The target was a YopX protein domain-containing protein from Paenibacillaceae: MREIKFRGKRVDNGEWVYGNLIGTDAIVGEIVDFTDEYFNTEFWYRVDPKTVGQYTGLKDRNSMEIYEGDIVHIIDNGFADKNDIQDFEEWLKDEDVISHEIDDEGWITYKYSRTKDVVVMDRFPVYWLKDETFGYEGEDLIYPSDCEVIGNIHEDTGQEEEE

The starting design was an 81-residue minibinder: SENQPYGIDPETMLEGLQQYLSNLEELLEELEEAEEEGEDVEEEIEEAMERIEKTLELIEKAEDVLEEKEEEEEEEEEEEQ

The predicted pose of the binder on its target:
């Protein structure tokens, strides 16, 4: 079963925290004690509600947890003839090749970074990328093992948000 | 700076637990639909049910804390009489 948890940026220092969401703007850890007035948790932080994103329950090809709002590379398969390639090392770079195998006849099967997309939540068990279908089964689905998390929409976007 | 000295009041924590329970119940419904479509999710369903049970226990605990507060106030009033 996927873990139900959220992330958010702390309002006091901008660092990410992970845990249980209360309302729209508080992320808390596990309950460790309670009194007649309060429940004590491992931690309790106010977060910017605009940065709150749910864990999808899925991990990318590097076992990184994928959250709503993450930006991922979509990795695809390629096929090429090494004999048609003049500079192999440059070709690997220009095609954004992640991994490859070459057979005895010079045929290359490879994986490459096709595009980037933003992870959006639809409903479990299927998550929709903004422009692609994201899930485990069916045609045209993008599998989590074919993704690599490279960032999220809440970082390095402050300049674009100032408009 | 240091962790806050205040915890979360029982009423606010109850809201959070009920929100979490609602999410678990939605997850369970989606898993049951996936199972009907032939997906192998029996282990996930069992885990979801276990977490619902544990969440219900925490909800009951929060309600008990609120109830004990009311009982203690009543006992103190009776002792003054």
């Amino acid at each position: 079963m996927r873990e139900i948890k959220f992330r958010g940026k702390r309002v006091d220092n901008g660092e990410w925290v992970y845990g249980n969401l209360i309302g729209t703007d508080a992320i808390v850890g596990e309950i460790v004690d309670f009194t007649d007035e309060y429940f004590n948790t491992e931690f309790w932080y106010r977060v910017d509600p605009k940065t709150v994103g749910q864990y999808t329950g899925l991990k990318d090809r590097n076992s990184m947890e994928i959250y709503e709002g993450d930006i991922v590379h979509i990795i695809d398969n390629g096929f090429a003839d090494k004999n048609d390639i003049q500079d192999f090392e440059e070709w690997l770079k220009d095609e954004d090749v992640i991994s490859h195998e070459i057979d005895d006849e010079g045929w290359i099967t490879y994986k490459y970074s096709r595009t980037k997309d933003v992870v959006v939540m639809d409903r479990f068990p299927v998550y929709w990328l903004k422009d692609e279908t994201f899930g485990y089964e069916g045609e045209d689905l993008i599998y989590p093992s074919d993704c690599e998390v490279i960032g999220n929409i809440h970082e390095d976007t402050g300049q674009e948000e100032e408009e | 700076s240091e962790n806050q000295p205040y915890g979360i009041d029982p009423e606010t924590m109850l809201e959070g637990l009920q929100q979490y329970l609602s999410n678990l119940e939605e997850l369970l419904e989606e898993l049951e639909e996936a199972e009907e479509e032939g997906e192998d999710v029996e282990e996930e369903i069992e885990e979801a049910m276990e977490r619902i049970e544990k969440t219900l226990e925490l909800i009951e605990k929060a309600e008990d804390v609120l109830e004990e507060k009311e009982e203690e106030e009543e006992e103190e009033e009776e002792e003054e009489q």

At one end of the site, a short binder strand paired with the backbone of target Phe39, near the target's hydrophobic Ile22, Val28, Ile31 and Trp44. The binder's two helices reached from there to target Met1, Arg2 and Ile4. All structures and outcomes here are a model's predictions, unverified by experiment.

## Mutant 1: position 24

With p.Leu24Phe, predicted binding suffered badly. Leu24, in the binder's first helix, had rested against target Ile4, and the mutant could not be placed reliably. The rigid ring may have been too bulky for the leucine's space, and the starting design remained the template.

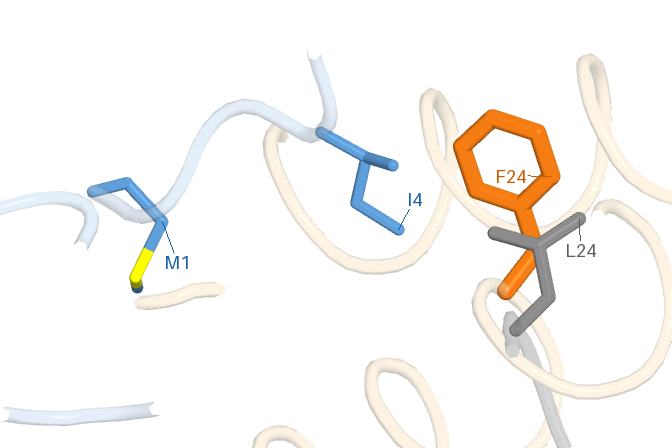
The p.Leu24Phe replacement, with the old side chain gray, the new one orange, and target Met1 and Ile4 blue. Each close-up shows one of several predicted models, with close polar atoms joined by dashes; the description keeps to bonds found in a majority of the models.

## Mutant 2: position 44

With p.Glu44Asp in place, the binder was predicted to bind better. In the second helix, Glu44 had lain against target Met1; Asp44 also hydrogen-bonded to its backbone, while binder Glu47 lost its own bond there. The shorter acid probably positioned its carboxylate better. Binder Thr12 and Leu58 gained contacts with target Ile22 and Ile31, respectively, and this mutant became the template.

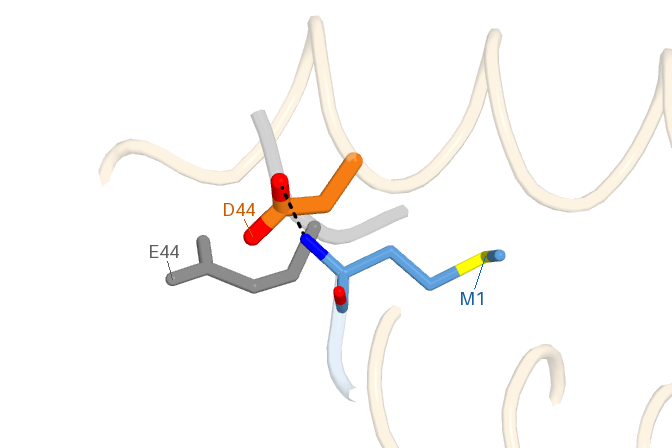
The p.Glu44Asp replacement beside target Met1.

## Mutant 3: position 17

Bearing p.Leu17Ile, the binder was expected to bind far less strongly. Its Leu17 had only grazed target Ile31, so contacts hardly explained why no convincing complex emerged. Isoleucine branches next to the backbone and may have disturbed the binder's own helical packing.

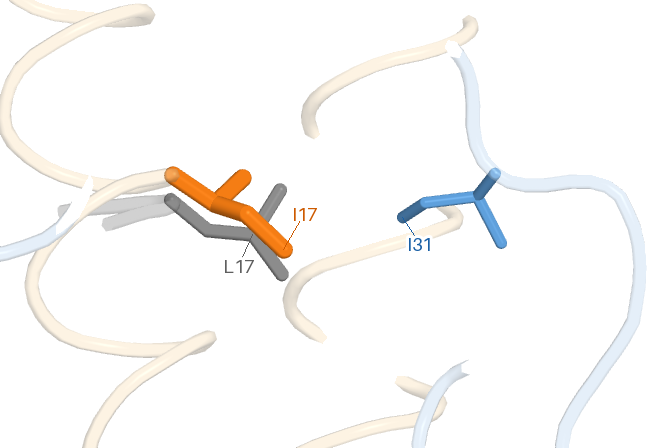
The p.Leu17Ile replacement near target Ile31.

## Mutant 4: positions 10, 19 and 27

The p.Pro10Ile + p.Gln19Lys + p.Leu27Thr mutant bound far worse in the model. In the template, Pro10 had touched target Glu37, Gln19 had hydrogen-bonded to the backbone of target Gly23, and Leu27 had covered target Met1, Arg2 and Phe124. The mutant's placement was uncertain, and no single replacement could be blamed.

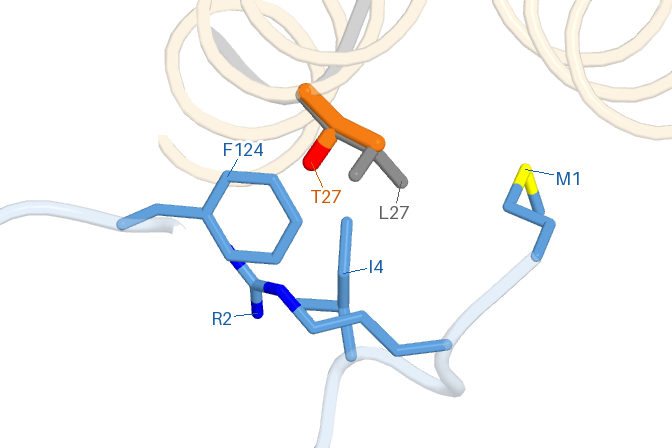
The p.Leu27Thr replacement overlaid on the template's pose, with target Met1, Arg2, Ile4 and Phe124.

## Mutant 5: position 13

With p.Met13Gln, computed binding fell sharply. Binder Met13 had nestled against target Ile31 and Phe39, whereas the mutant found no dependable position. Glutamine has a similar reach, but burying its polar amide against these hydrophobic groups was probably costly.

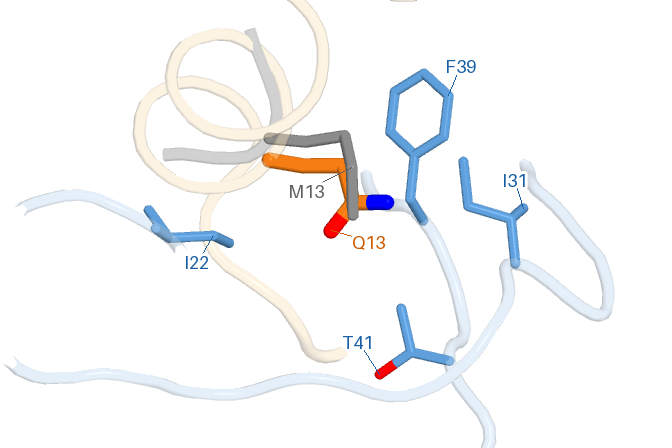
The p.Met13Gln replacement overlaid on the template's pose, with target Ile22, Ile31, Phe39 and Thr41.

## Mutant 6: positions 13, 30 and 51

With p.Met13Ile + p.Glu30Trp + p.Arg51Leu in place, the binder was predicted to bind far worse, and its arrangement was unresolved. Its Met13 had met target Ile31 and Phe39, its Glu30 target Phe124, and its Arg51 target Met1. Position 13 may need methionine's flexibility as well as its hydrophobicity, though either companion could have caused the loss.

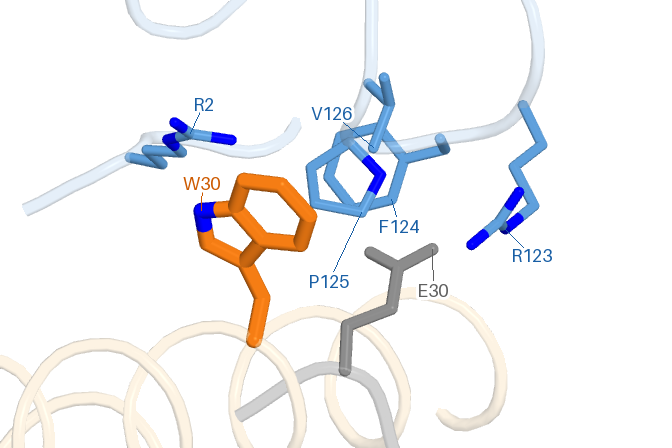
The p.Glu30Trp replacement near target Arg2, Arg123 and Phe124.

## Mutant 7: positions 4, 19 and 30

Bearing p.Gln4Ile + p.Gln19Lys + p.Glu30Tyr, the binder had much weaker predicted binding. Its position 4 lost a faint contact with target Thr41, and position 30 traded target Phe124 for Pro125 and Val126. Binder Lys19 only brushed target Leu21, lacking glutamine's bond to target Gly23, and binder Thr12 left target Ile22. The missing hydrogen bond was a plausible but unisolated cause.

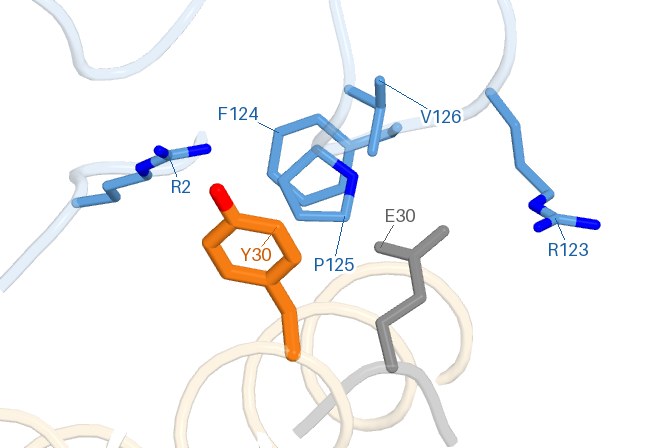
The p.Glu30Tyr replacement near target Phe124, Pro125 and Val126.

## Mutant 8: positions 6 and 31

The p.Tyr6Asn + p.Leu31Tyr mutant bound better in the model and became the template. Binder Leu31 had made no steady contact, but Tyr31 lay against target Met1 and hydrogen-bonded to the backbone of target Arg2, a job suited to a ring tipped with a hydroxyl. Binder position 6 exchanged its backbone pairing with target Thr41 for contact with target Tyr38. Packing around target Met1 and Ile4 increased, and binder Glu47 regained its hydrogen bond. Neither replacement could be credited alone.

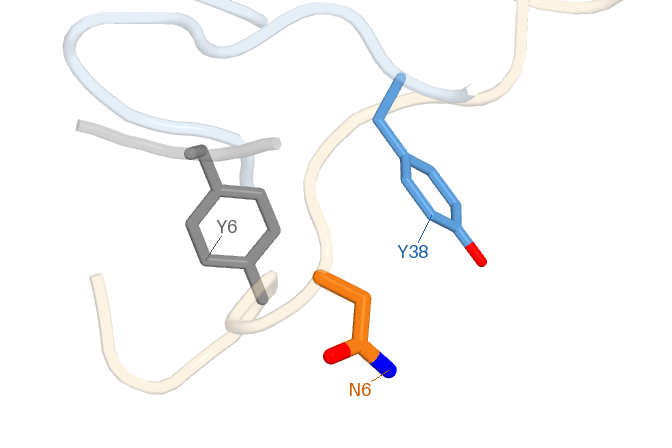
The p.Tyr6Asn replacement beside target Tyr38, with the old binder overlaid on the new pose.

## Mutant 9: positions 8, 12 and 20

With p.Ile8Ser + p.Thr12Val + p.Tyr20Lys, predicted binding suffered greatly. Binder Ile8 had packed against target Val28, Thr41 and Trp44 and paired with target Phe39; Ser8 kept only glancing contacts. Binder Val12 held target Ile22 and added Trp44, while position 20 swapped packing on target Ile4 for a hydrogen bond to target Asn20. Binder Gln19 also lost its bond. The loss of hydrophobic cover probably outweighed the gains.

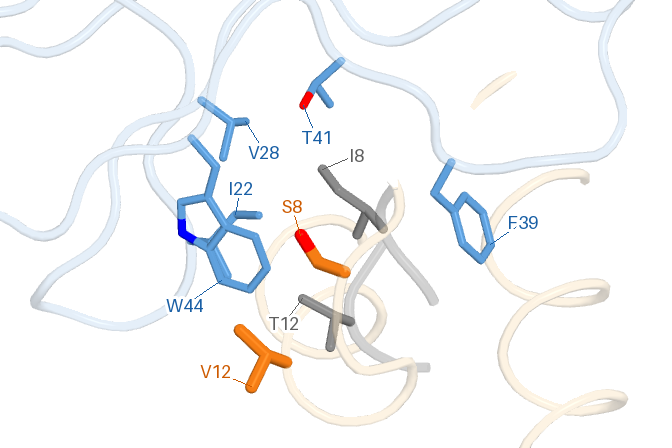
The p.Ile8Ser + p.Thr12Val replacements among target Ile22, Val28, Phe39 and Trp44.

## Mutant 10: positions 9 and 16

With p.Asp9Thr + p.Gly16Leu in place, the binder was expected to bind worse. Its loop position 9 stayed marginal. Binder Gly16 had skimmed target Leu21 and Ile22; Leu16 pressed against target Asn20 and Ile22, and binder Gln19 lost its bond to target Gly23. The added side chain may have propped the helix away.

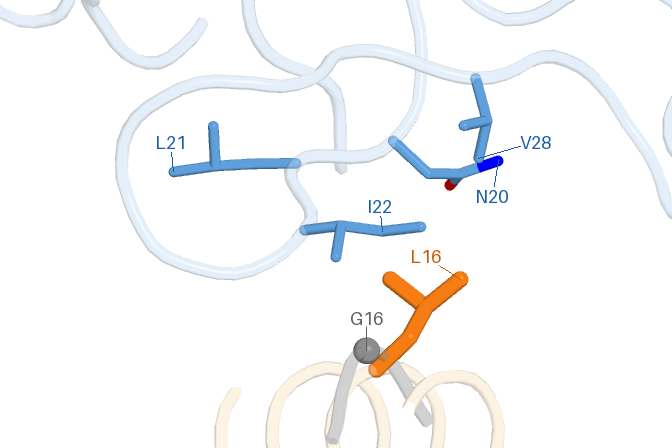
The p.Gly16Leu replacement facing target Asn20, Leu21 and Ile22.

## Mutant 11: positions 7, 8 and 65

Bearing p.Gly7Gln + p.Ile8Val + p.Val65Met, the binder was predicted to bind more strongly and became the template. Its Gln7 leaned on target Tyr38, which glycine had scarcely reached. Binder Val8 gave up target Val28 and Thr41 but kept Trp44 and the Phe39 pairing. The longer Met65 added target Tyr38 to its contacts with Asp36, Glu37 and Phe39, and binder Asn6 now paired with the backbone of target Thr41. Together, the replacements seemed to seat the strand better.

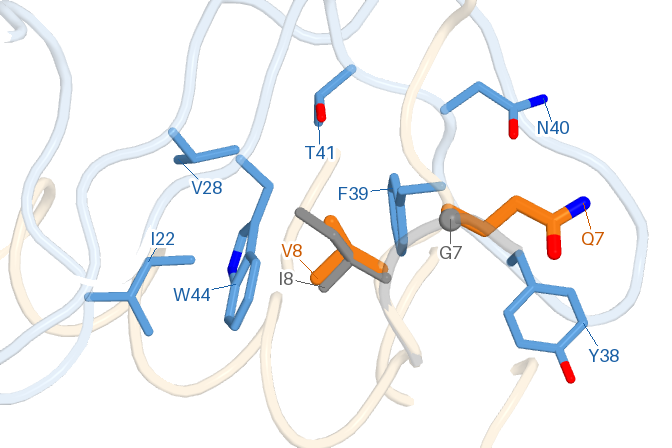
The p.Gly7Gln + p.Ile8Val replacements near target Tyr38, Phe39, Thr41 and Trp44.

## Mutant 12: positions 5 and 7

The p.Pro5Ser + p.Gln7His mutant bound about as well in the model and was not kept. Binder Ser5 lost proline's slight touch on target Thr41, while binder His7 retained target Tyr38 and hydrogen-bonded to target Asn40. That bond may merely have replaced one to water.

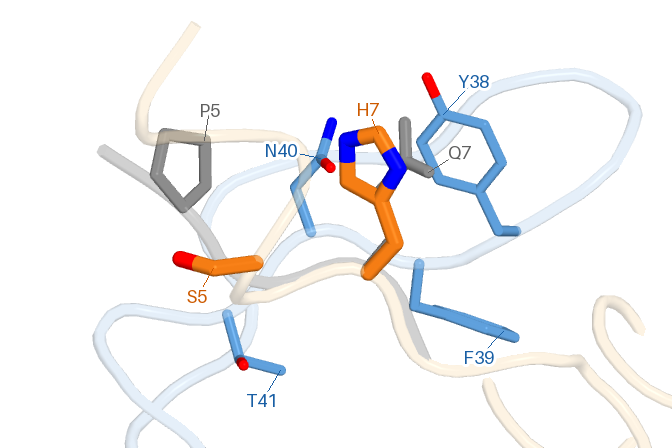
The p.Pro5Ser + p.Gln7His replacements near target Tyr38, Asn40 and Thr41.

## Mutant 13: positions 15 and 61

With p.Glu15Met + p.Lys61Arg, predicted binding was essentially unaffected, and the template stood. Binder position 15 still met target Ile22, and position 61 still lay across target Phe34 and Phe39. Old and new side chains presumably offered comparable nonpolar stems.

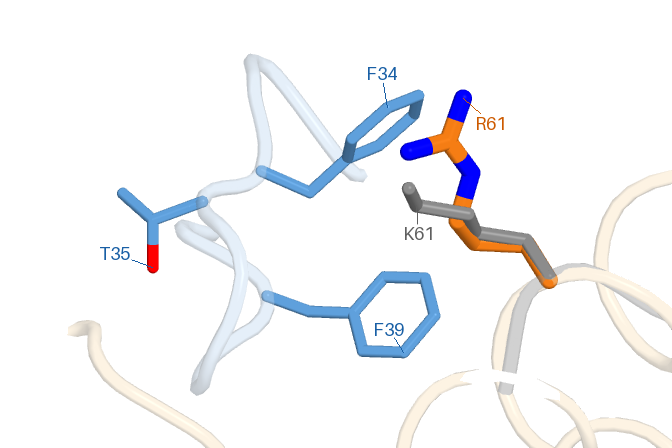
The p.Lys61Arg replacement beside target Phe34, Thr35 and Phe39.

## Mutant 14: position 34

With p.Ala34Gln in place, the binder was expected to bind much the same. Its Ala34 had touched target Tyr127, whereas glutamine found no lasting partner. That contact apparently mattered little, and alanine stayed.

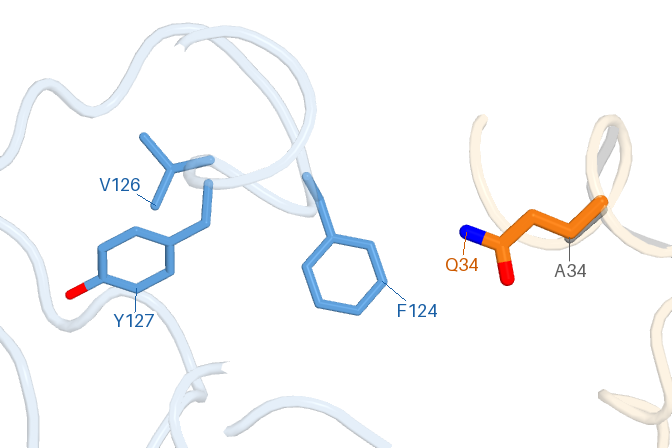
The p.Ala34Gln replacement near target Phe124, Val126 and Tyr127.

## Mutant 15: positions 16 and 31

Bearing p.Gly16Trp + p.Tyr31Phe, the binder had far weaker computed binding. Unlike glycine, its Trp16 packed against target Asn20 and Ile22 and hydrogen-bonded to the Leu21 backbone. However, binder Thr12 and Glu15 lost target Ile22, and binder Val8 lost target Trp44. Binder Phe31 kept target Met1 but lacked the bond to Arg2. Both crowding and the missing hydroxyl could have contributed.

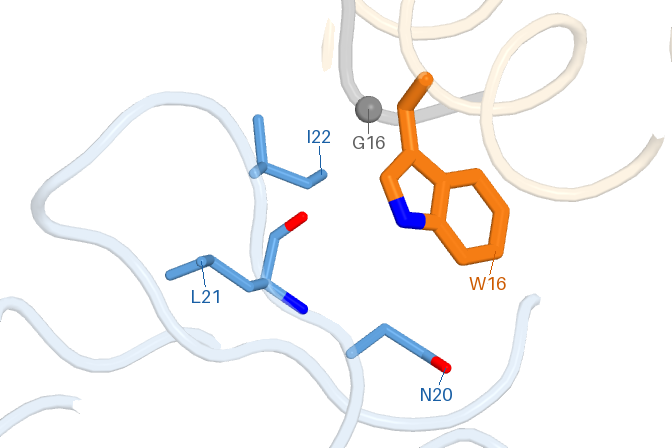
The p.Gly16Trp replacement facing target Asn20, Leu21 and Ile22.

## Mutant 16: position 6

The p.Asn6Lys mutant was predicted to bind about as well and was not adopted. Both binder residues hydrogen-bonded to target Thr41 and rested on target Phe43 and Trp44. The bonds used the binder's backbone, which probably explained the tolerance.

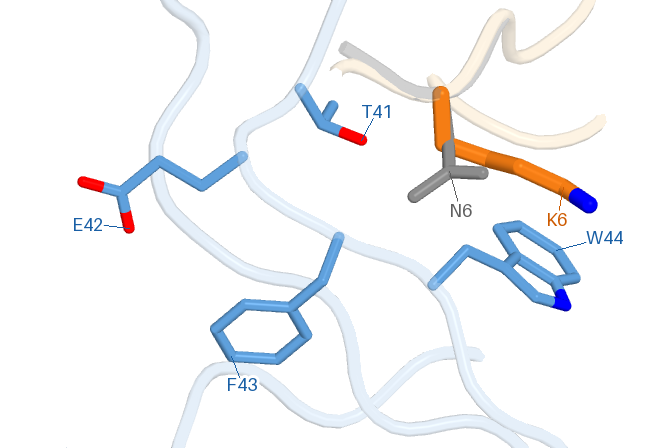
The p.Asn6Lys replacement beside target Thr41, Phe43 and Trp44.

## Mutant 17: position 5

With p.Pro5Ser alone, modelled binding hardly changed, and proline stayed. Binder Pro5 had grazed target Thr41, and Ser5 grazed target Trp44, suggesting that this loop position contributed little.

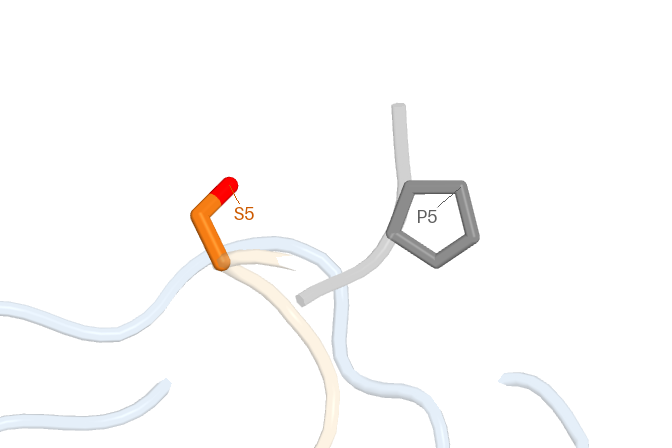
The p.Pro5Ser replacement, with the old binder overlaid on the new pose.

## Mutant 18: position 31

With p.Tyr31Trp in place, the binder was predicted to bind worse. Its Trp31 contacted target Met1 and Arg2 but lacked tyrosine's hydrogen bond. Binder Leu27 also lost target Met1, and binder Glu30 lost its salt bridge to target Arg2. The larger ring apparently unsettled its neighbours without replacing the hydroxyl's role.

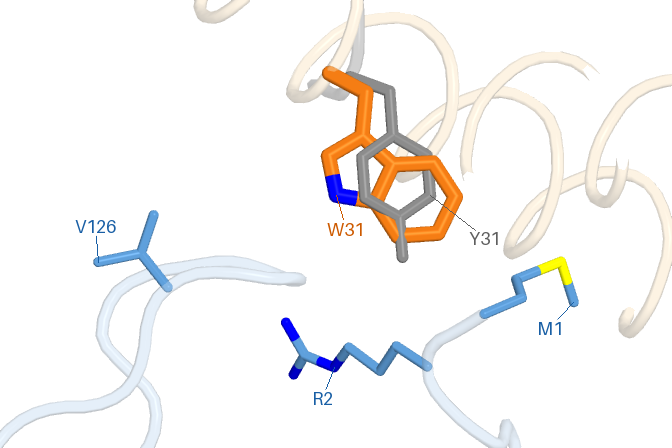
The p.Tyr31Trp replacement near target Met1, Arg2 and Val126.

## The final design and the target's preferences

The best design was mutant 11, predicted to bind far better than the start and carrying p.Tyr6Asn + p.Gly7Gln + p.Ile8Val + p.Leu31Tyr + p.Glu44Asp + p.Val65Met.

Its sequence was: SENQPNQVDPETMLEGLQQYLSNLEELLEEYEEAEEEGEDVEEDIEEAMERIEKTLELIEKAEDMLEEKEEEEEEEEEEEQ

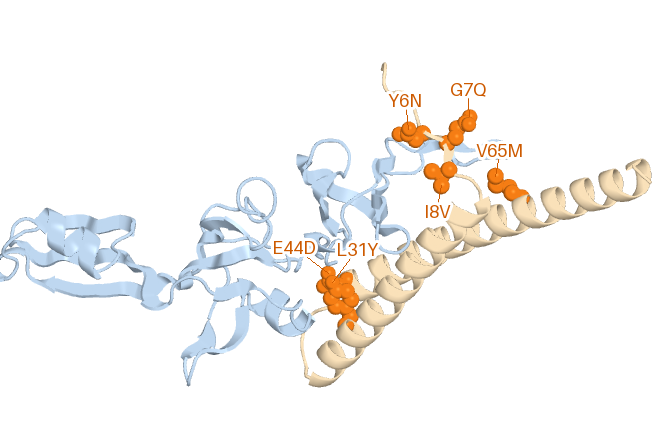
The final complex, with the target pale blue, the binder pale orange and side chains differing from the start as orange spheres.

Around the target's N-terminus, the predictions favored hydrophobic packing combined with hydrogen bonds to the target backbone. Binder Tyr20, Leu24 and Leu27 supplied packing, and Tyr31 and Asp44 supplied bonds. At the other end, they favored a binder strand paired through positions 6 and 8, with a hydrophobic side chain at 8, and methionine at 13 against target Ile31 and Phe39. Binder Gln7 and Met65, both reaching target Tyr38, were favored as a set with Val8.

Between these patches, the predictions favored keeping binder Gly16 small and Gln19 bonded to target Gly23, although neither was changed alone. Binder positions 5, 6, 7, 15, 34 and 61 tolerated alternatives. The changes to avoid were a polar residue at 13, isoleucine at 17, phenylalanine at 24, tryptophan at 31 and, less certainly, serine at 8 or bulk at 16.